# Minibinder variants against an Acinetobacter lipoprotein

Target, a lipoprotein from an unclassified Acinetobacter (possibly one domain of it): MKINIFIPVVMILSILGCQKETDNIYSTLEFNHVNKKILDYLNVLDSVYSAKEEKVKILCTSYPYLYRYEYIPALLKVVPDKYNKENLLNELDFTMQYYQDKLRIDCHHLIVNKAITS

Starting binder, 75 residues: SLEEAKEKFREISKEYKSMDGEEVNKALEELLESIPLEELEEFGESIIEETENVEILAIFTIVYDRVKRKKMKKQ

The two are predicted to dock like this:
């Protein structure tokens, strides 16, 4: 069974004339998607109803990974003339320090502390 | 007031392309610092909901998060 080769070729040719506009649309969708994930994580960290174990996983693993590997690249596609990676890593450091202090979570020693208390 | 703050944000939104990153961050930071913490979340939600320009929204979100946490830390 042959996949419709004509349609993929036509789509590629049409996109060549509108590559810039299509890239802007994808960059906007990518940023909005990742930004929503960031806000969702921060809402969990701010909630008094969320379990500390969940907050530890988000703060020490999920959030910094999402920030470094998805949020920074998405943001730099949208506003490359306003920020660089160093600026954004400084923002991440500020946020990480804020929540580690507020929640009394030490992400650097989490594995060691867990092993000792087991 | 929130109406005055929204007007100032619209002015920044018109001019940000002529600013470098430090200039636009400073302008937004000064605006957000002038808003009391108890009103800041309402203002932020309004801007996020009403702003279609993803570039200025991205910059606003970064500065908003930083200023909000700075204000919460002082409490």
């Amino acid at each position: 069974m042959k996949i419709n080769i004509f349609i993929p070729v036509v789509m590629i040719l049409s996109i060549l004339g509108c590559q810039k506009e299509t890239d802007n649309i994808y960059s906007t969708l990518e940023f909005n998607h990742v930004n929503k994930k960031i806000l969702d994580y921060l809402n969990v960290l701010d909630s008094v109803y969320s379990a500390k174990e969940e907050k530890v996983k988000i703060l020490c693993t999920s959030y910094p990974y999402l920030y470094r590997y998805e949020y920074i690249p998405a943001l730099l596609k949208v506003v490359p003339d306003k920020y660089n990676k160093e600026n954004l890593l400084n923002e991440l450091d500020f946020t990480m320090q804020y929540y580690q202090d507020k929640l009394r979570i030490d992400c650097h020693h989490l594995i060691v502390n867990k092993a000792i208390t087991s | 007031s929130l109406e005055e703050a929204k007007e100032k944000f619209r002015e920044i939104s018109k001019e940000y392309k002529s600013m470098d990153g430090e200039e636009v961050n400073k302008a937004l930071e000064e605006l957000l610092e002038s808003i009391p913490l108890e009103e800041l979340e309402e203002f932020g939600e309004s801007i996020i909901e009403e702003t279609e320009n993803v570039e200025i929204l991205a910059i606003f979100t970064i500065v908003y998060d930083r200023v909000k946490r700075k204000k919460m830390k002082k409490q």

The site comprises helical target residues, including F31, L75, V78, E91, F94, Y98 and Y99, and a loop bearing V79, K82 and Y83. Binder helix 4 supplies most of the contacts, while binder Y16, M19 and N25 hydrogen-bond to the target loop. All structures and binding outcomes here are computed, and none has been measured.

Each trial mutates the best binder so far, called the working design, and is compared with it.

## Trial 1. Y16F/K17D/I59V

Variant Y16F/K17D/I59V is predicted to be affinity-enhancing and becomes the working design. In helix 1, F16 keeps the backbone hydrogen bond to target K82 and now also rests against that residue. D17, like the lysine before it, only grazes K82, though its negative charge may suit that neighbor better. In helix 4, the smaller V59 retains contact with target V79, K82 and Y83. The gain cannot be assigned to any one mutation.

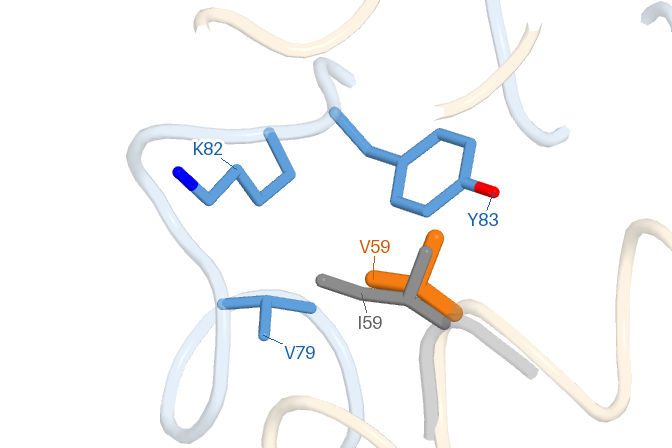
I59V beside target V79, K82 and Y83, with the old side chain in gray, the new one in orange and target residues in blue. Here and below, any dashes link polar atoms that lie close in one sampled model; the text follows the consensus of the predictions, so the two can differ.

## Trial 2. K70L

For the binder carrying K70L, predicted association with the target is on par with the working design, which is retained. Lysine and leucine at this helix 4 position both lie against target F94. The aliphatic stem of lysine may already provide what the ring needs, leaving little for leucine to add.

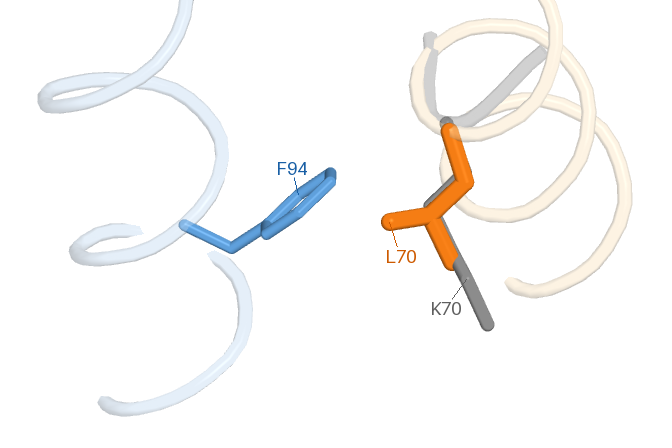
K70L next to target F94.

## Trial 3. N25R

Where N25R is made, predicted affinity climbs, and the mutation is carried forward. In helix 2, N25 both touches and hydrogen-bonds to target Y83. Arginine keeps the contact with Y83 but bonds instead to the backbone of target K82. Its long stem and hydrogen-donating tip plausibly secure the loop better, outweighing some lost packing between binder R69 and target Y99.

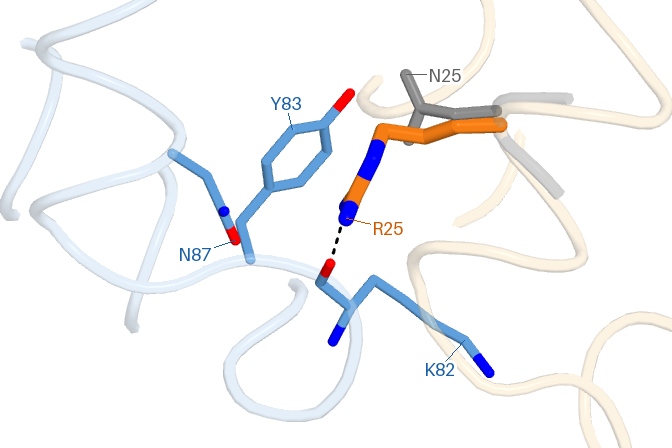
N25R with target K82, Y83 and N87.

## Trial 4. D20Y/A58E/R69K

Per the model, D20Y/A58E/R69K probably lowers affinity sharply, and the variant cannot be placed reliably on the target. Beforehand, binder loop residue D20 grazes target K82, A58 sits against target F31, and R69 contacts target Y98 and hydrogen-bonds to Y99. A glutamate at 58 would push charge into a hydrophobic patch, a plausible cost, although the other mutations may contribute.

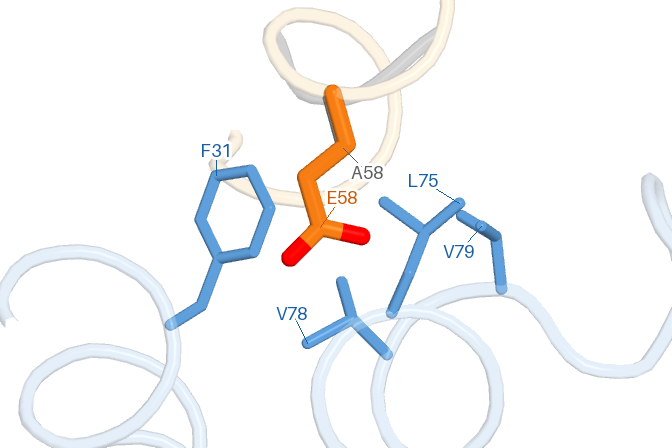
A58E, overlaid on the earlier design's pose, with target F31, L75, V78 and V79.

## Trial 5. V63G

Variant V63G is predicted to be strongly affinity-lowering. Valine and glycine alike make only marginal contact with target Y83. The variant even gains interactions, including a salt bridge from binder R69 to target D46, so the contacts do not explain the loss. Glycine may instead destabilize helix 4 or leave a cavity within the binder.

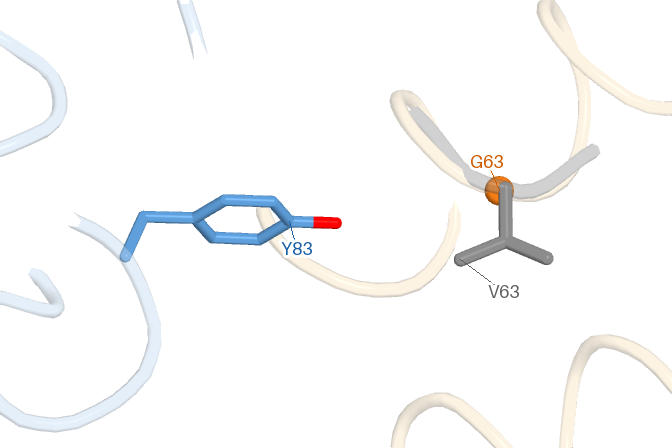
V63G near target Y83.

## Trial 6. R25Y

For the binder carrying R25Y, modelled association is heavily disfavored relative to the working design, and no dependable binding mode emerges. R25 lies along target Y83 while bonding to the backbone of K82. A rigid tyrosine ring probably cannot reproduce that arrangement, even with its hydroxyl.

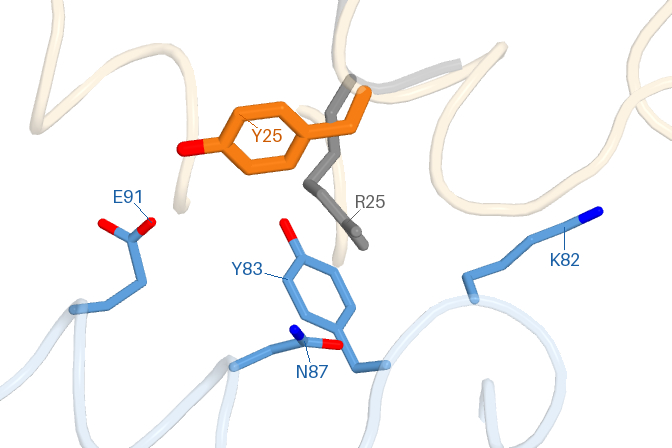
R25Y, overlaid on the earlier design's pose, with target K82, Y83, N87 and E91.

## Trial 7. F16Y/R66K/R69W

Where F16Y/R66K/R69W is made, predicted affinity falls steeply, and the binder's placement becomes uncertain. F16Y restores the original residue beside target K82. R66K alters a side chain that lies against target F94 and forms a salt bridge with E91, while R69W replaces the hydrogen-bond partner of target Y99 with a bulky ring. Losing both arginine tips may be the problem, but the effects are not separated.

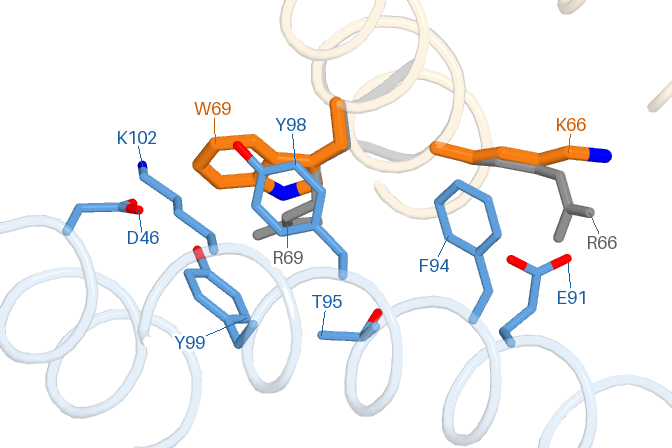
R69W and R66K, overlaid on the earlier design's pose, with target D46, E91, F94, Y98 and Y99.

## Trial 8. R25W/I62M/R69Q

Per the model, R25W/I62M/R69Q probably weakens binding greatly, and it yields no trustworthy complex. The mutations remove the arginines that bond to target K82 and Y99, and put a flexible methionine where I62 nestles among target L75, Y83 and E91. Given trial 6, an aromatic at 25 could be enough to account for the loss, so little is learned about methionine at 62.

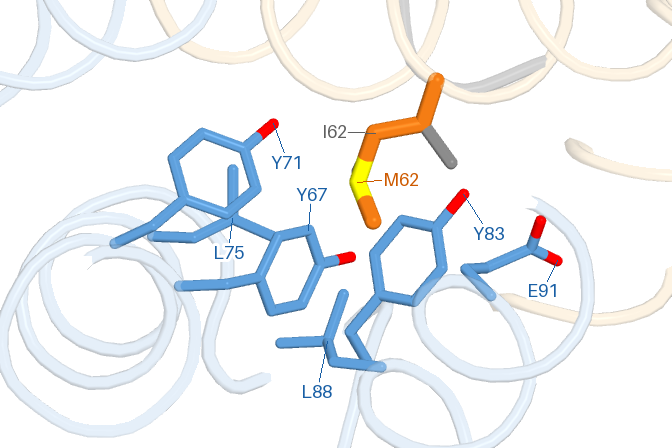
I62M, overlaid on the earlier design's pose, with target Y71, L75, Y83, L88 and E91.

## Trial 9. R25L/R66L/R69L

Variant R25L/R66L/R69L is predicted to be severely affinity-lowering, with no well-defined position on the target. Leucine can cover aromatic rings, but its side chain cannot supply the hydrogen bonds to target K82 and Y99 or the salt bridge to E91. The result suggests that these arginines, taken together, offer more than hydrophobic surface.

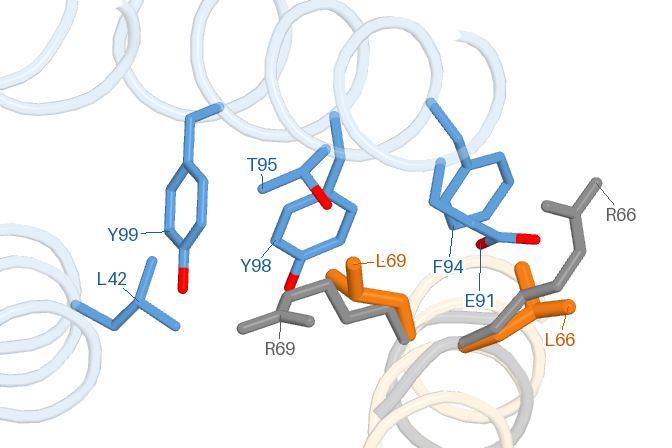
R69L and R66L, overlaid on the earlier design's pose, with target E91, F94, Y98 and Y99.

## Trial 10. D17Q/R66H/R69K

For the binder carrying D17Q/R66H/R69K, computed association is far less favorable than for the working design, and the docking is unresolved. D17 lies at the fringe of target K82, so the helix 4 changes are likelier causes. Histidine is short and mostly neutral, a poor substitute in the salt bridge to target E91. Lysine keeps the charge at 69 but may not reproduce arginine's bond to target Y99.

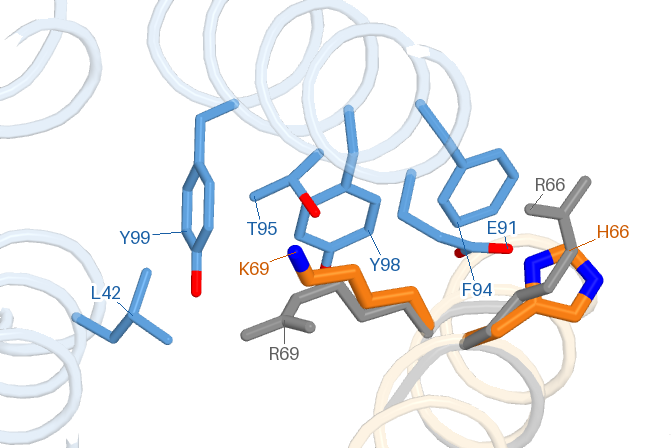
R69K and R66H, overlaid on the earlier design's pose, with target E91, F94, Y98 and Y99.

## Trial 11. M19Q

Where M19Q is made, expected affinity drops markedly. This binder loop residue keeps its backbone hydrogen bond to target K82, while binder V54, some way off, loses contact with target V78. The local contacts leave the size of the effect unexplained. Methionine may help anchor the loop within the binder in a way that polar glutamine cannot.

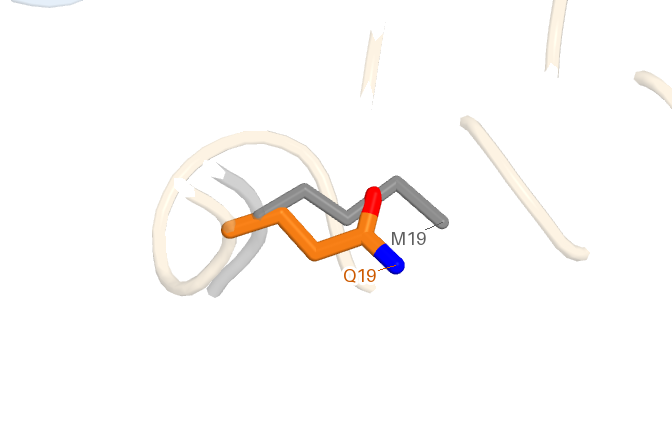
M19Q, with no target residue close enough to be drawn.

## Trial 12. V59A

Per the model, V59A probably reduces affinity substantially. V59 fits against target V79, K82 and Y83, whereas alanine merely brushes Y83. New contacts elsewhere, such as binder V24 with target K82, do not compensate. The position appears to need enough nonpolar bulk to fill the space beside the target loop, as valine and the original isoleucine do.

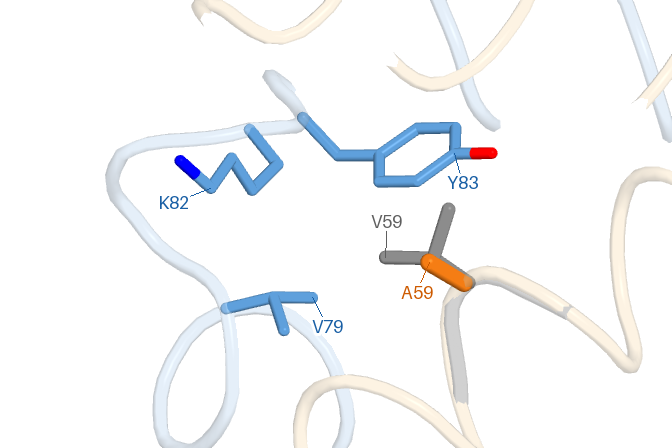
V59A with target V79, K82 and Y83.

## Trial 13. F16L/D20E/R25E

Variant F16L/D20E/R25E is predicted to be strongly affinity-lowering. L16 scarcely reaches target K82, E20 has no persistent partner, and E25 hydrogen-bonds to target Y83 in place of the K82 backbone. The binder shifts, gaining contacts such as I48 with target L39 but losing the M19 bond to target K82 and the R66 contact with target F94. A loosened hold on the target loop is a likely explanation, though no single mutation can be blamed.

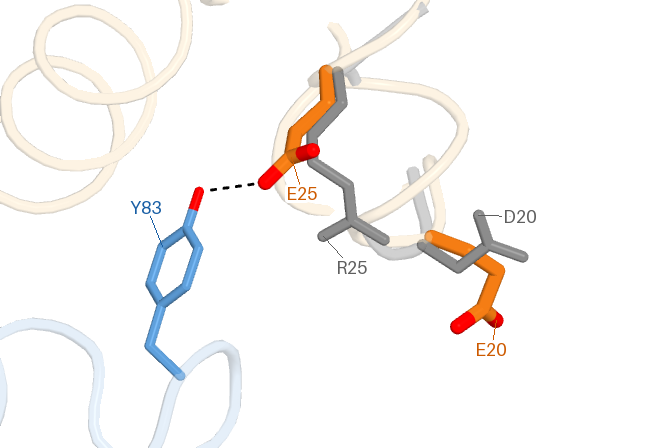
R25E and D20E near target Y83, with the old binder overlaid on the new pose.

## Trial 14. V59L/I62F/R69I

For the binder carrying V59L/I62F/R69I, predicted association is strongly disfavored relative to the working design, and the complex is poorly determined. V59 and I62 both sit against target Y83, so enlarging them together may crowd the middle of the interface. Isoleucine at 69 also cannot hydrogen-bond to target Y99. Either effect could be responsible.

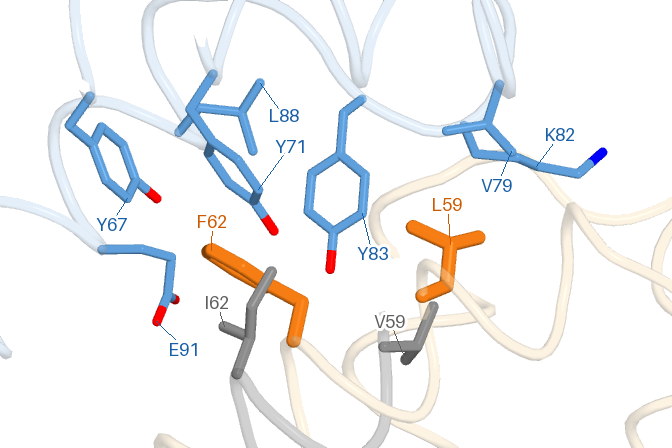
I62F and V59L with target Y71, V79, K82, Y83, L88 and E91.

## Trial 15. R25M

Where R25M is made, modelled affinity declines steeply, and no reliable placement is found. Methionine resembles the flexible stem that R25 lays along target Y83, but lacks its charge and its hydrogen-bond donors. Together with trial 6, this suggests that position 25 needs a well-placed polar tip, which asparagine provides toward Y83 and arginine, more favorably, toward the K82 backbone.

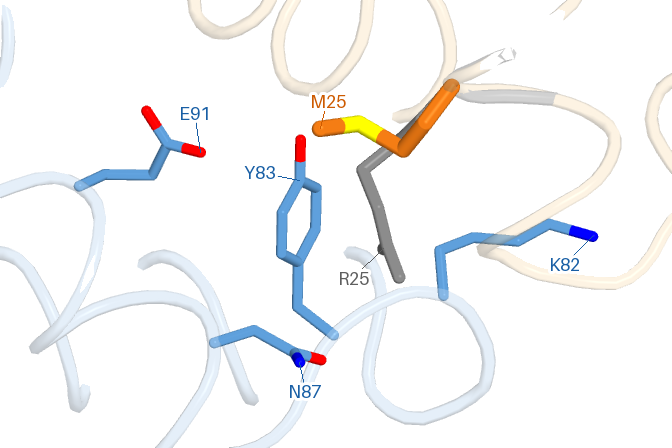
R25M, overlaid on the earlier design's pose, with target K82, Y83, N87 and E91.

## Trial 16. K70V

Per the model, K70V probably leaves affinity about the same, and it is not adopted. Valine retains the contact with target F94, although the binder shifts and its V54 parts from target V78. As with leucine, removing the charge at 70 seems to cost little.

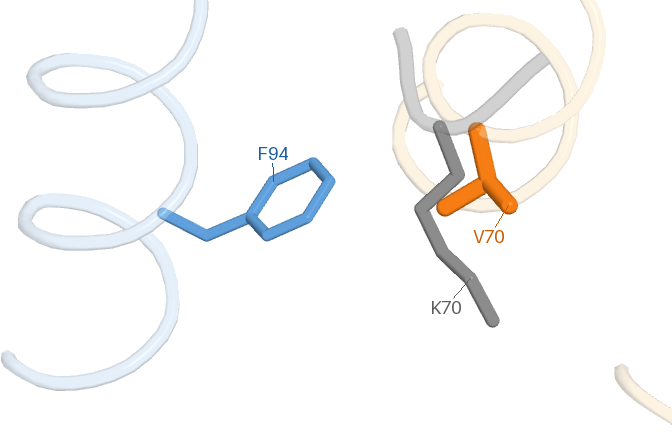
K70V next to target F94.

## Trial 17. D65N

Variant D65N is predicted to be affinity-enhancing and becomes the working design. In helix 4, D65 has no lasting target contact, whereas N65 rests against target L42. Binder I48 now meets target L39, and binder V54 and L57 meet target F31, while binder E55 loses target V78. A neutral amide is cheaper to bury than a carboxylate, which may let the binder settle against this hydrophobic surface.

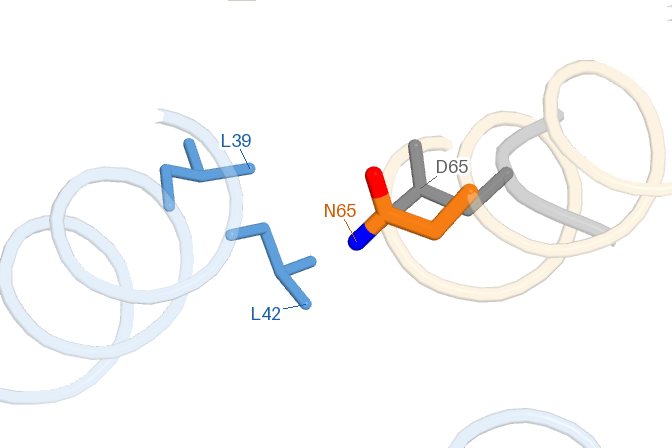
D65N with target L39 and L42.

## Trial 18. K70N

For the binder carrying K70N, predicted association is comparable to that of the working design, which stays unchanged. Asparagine still touches target F94, though binder R69 loses contact with target L42. Charged, nonpolar and neutral polar residues now all appear acceptable at 70, implying that this contact depends little on side-chain chemistry.

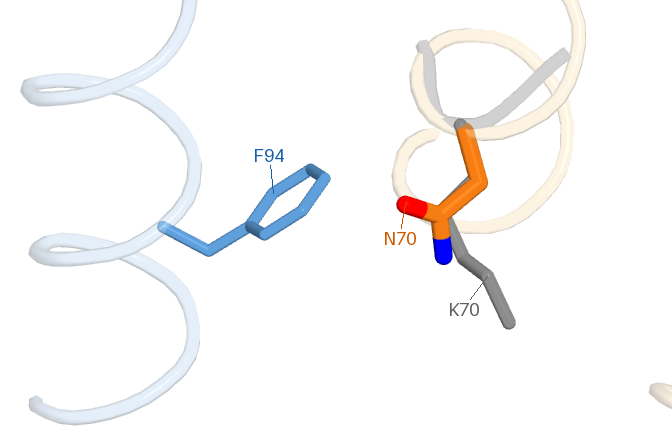
K70N next to target F94.

## Trial 19. R69Y

Where R69Y is made, predicted affinity slips, and the mutation is not kept. In the working design, R69 lies against target L42, F94 and Y98, forms a salt bridge with D46 and hydrogen-bonds to Y99. Tyrosine contacts target F94, T95, Y98 and Y99 but makes neither polar interaction. Binder A58 also loses target V79, and binder T61 loses its hydrogen bond and packing with target N35. Aromatic contact apparently does not replace arginine's combination of stem and charged tip.

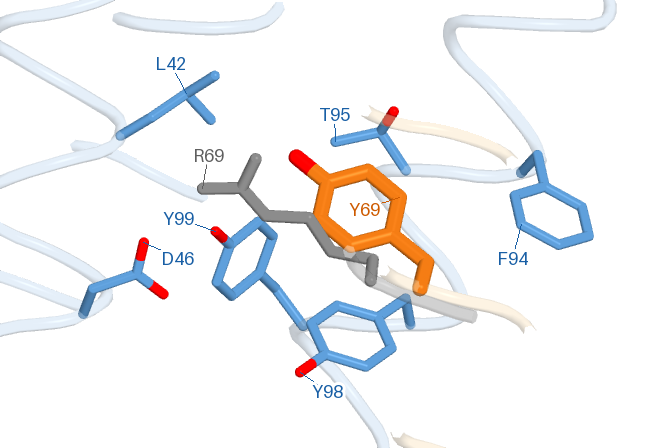
R69Y with target L42, D46, F94, T95, Y98 and Y99.

## Final design and target preferences

The best design overall is that of trial 17, carrying Y16F/K17D/N25R/I59V/D65N. Its interface is modelled with confidence, and it is predicted to bind far better than the starting binder.

Final sequence: SLEEAKEKFREISKEFDSMDGEEVRKALEELLESIPLEELEEFGESIIEETENVEILAVFTIVYNRVKRKKMKKQ

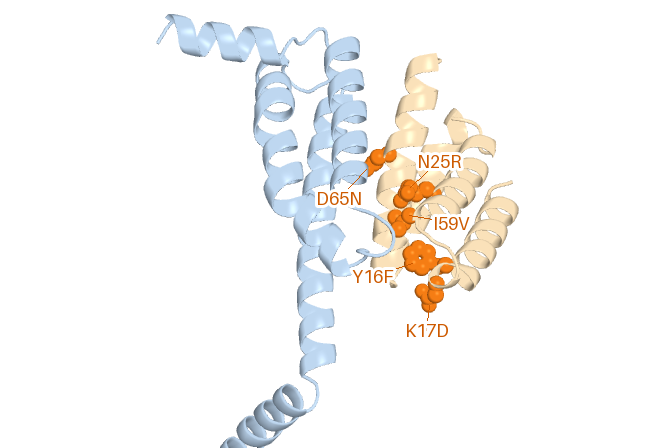
The whole final complex, with the target in pale blue, the binder in pale orange and side chains that differ from the start as orange spheres.

The predictions favor a binder that holds the target's K82–Y83 loop while laying helix 4 across the neighboring helices. At the loop, they favor arginine at binder position 25, supported by the backbone bonds of F16 and M19. In the middle, binder V54, L57, A58, V59 and I62 cover target F31, L75, V78, V79 and Y83, with a branched nonpolar residue suiting 59 and neutral asparagine preferred over aspartate at 65, beside target L42. Farther along, binder R66 and R69 pair with target E91 and D46 while lying against F94 and, for R69, Y98. The case for R66 is less direct, because it is never mutated alone. Position 70 tolerates every residue tried.

The predictions argue against tyrosine or methionine at 25, glutamine at 19, alanine at 59, glycine at 63 and tyrosine at 69. Charge at 58 and added bulk at 59 and 62 also look unfavorable, though that evidence comes only from combined mutations.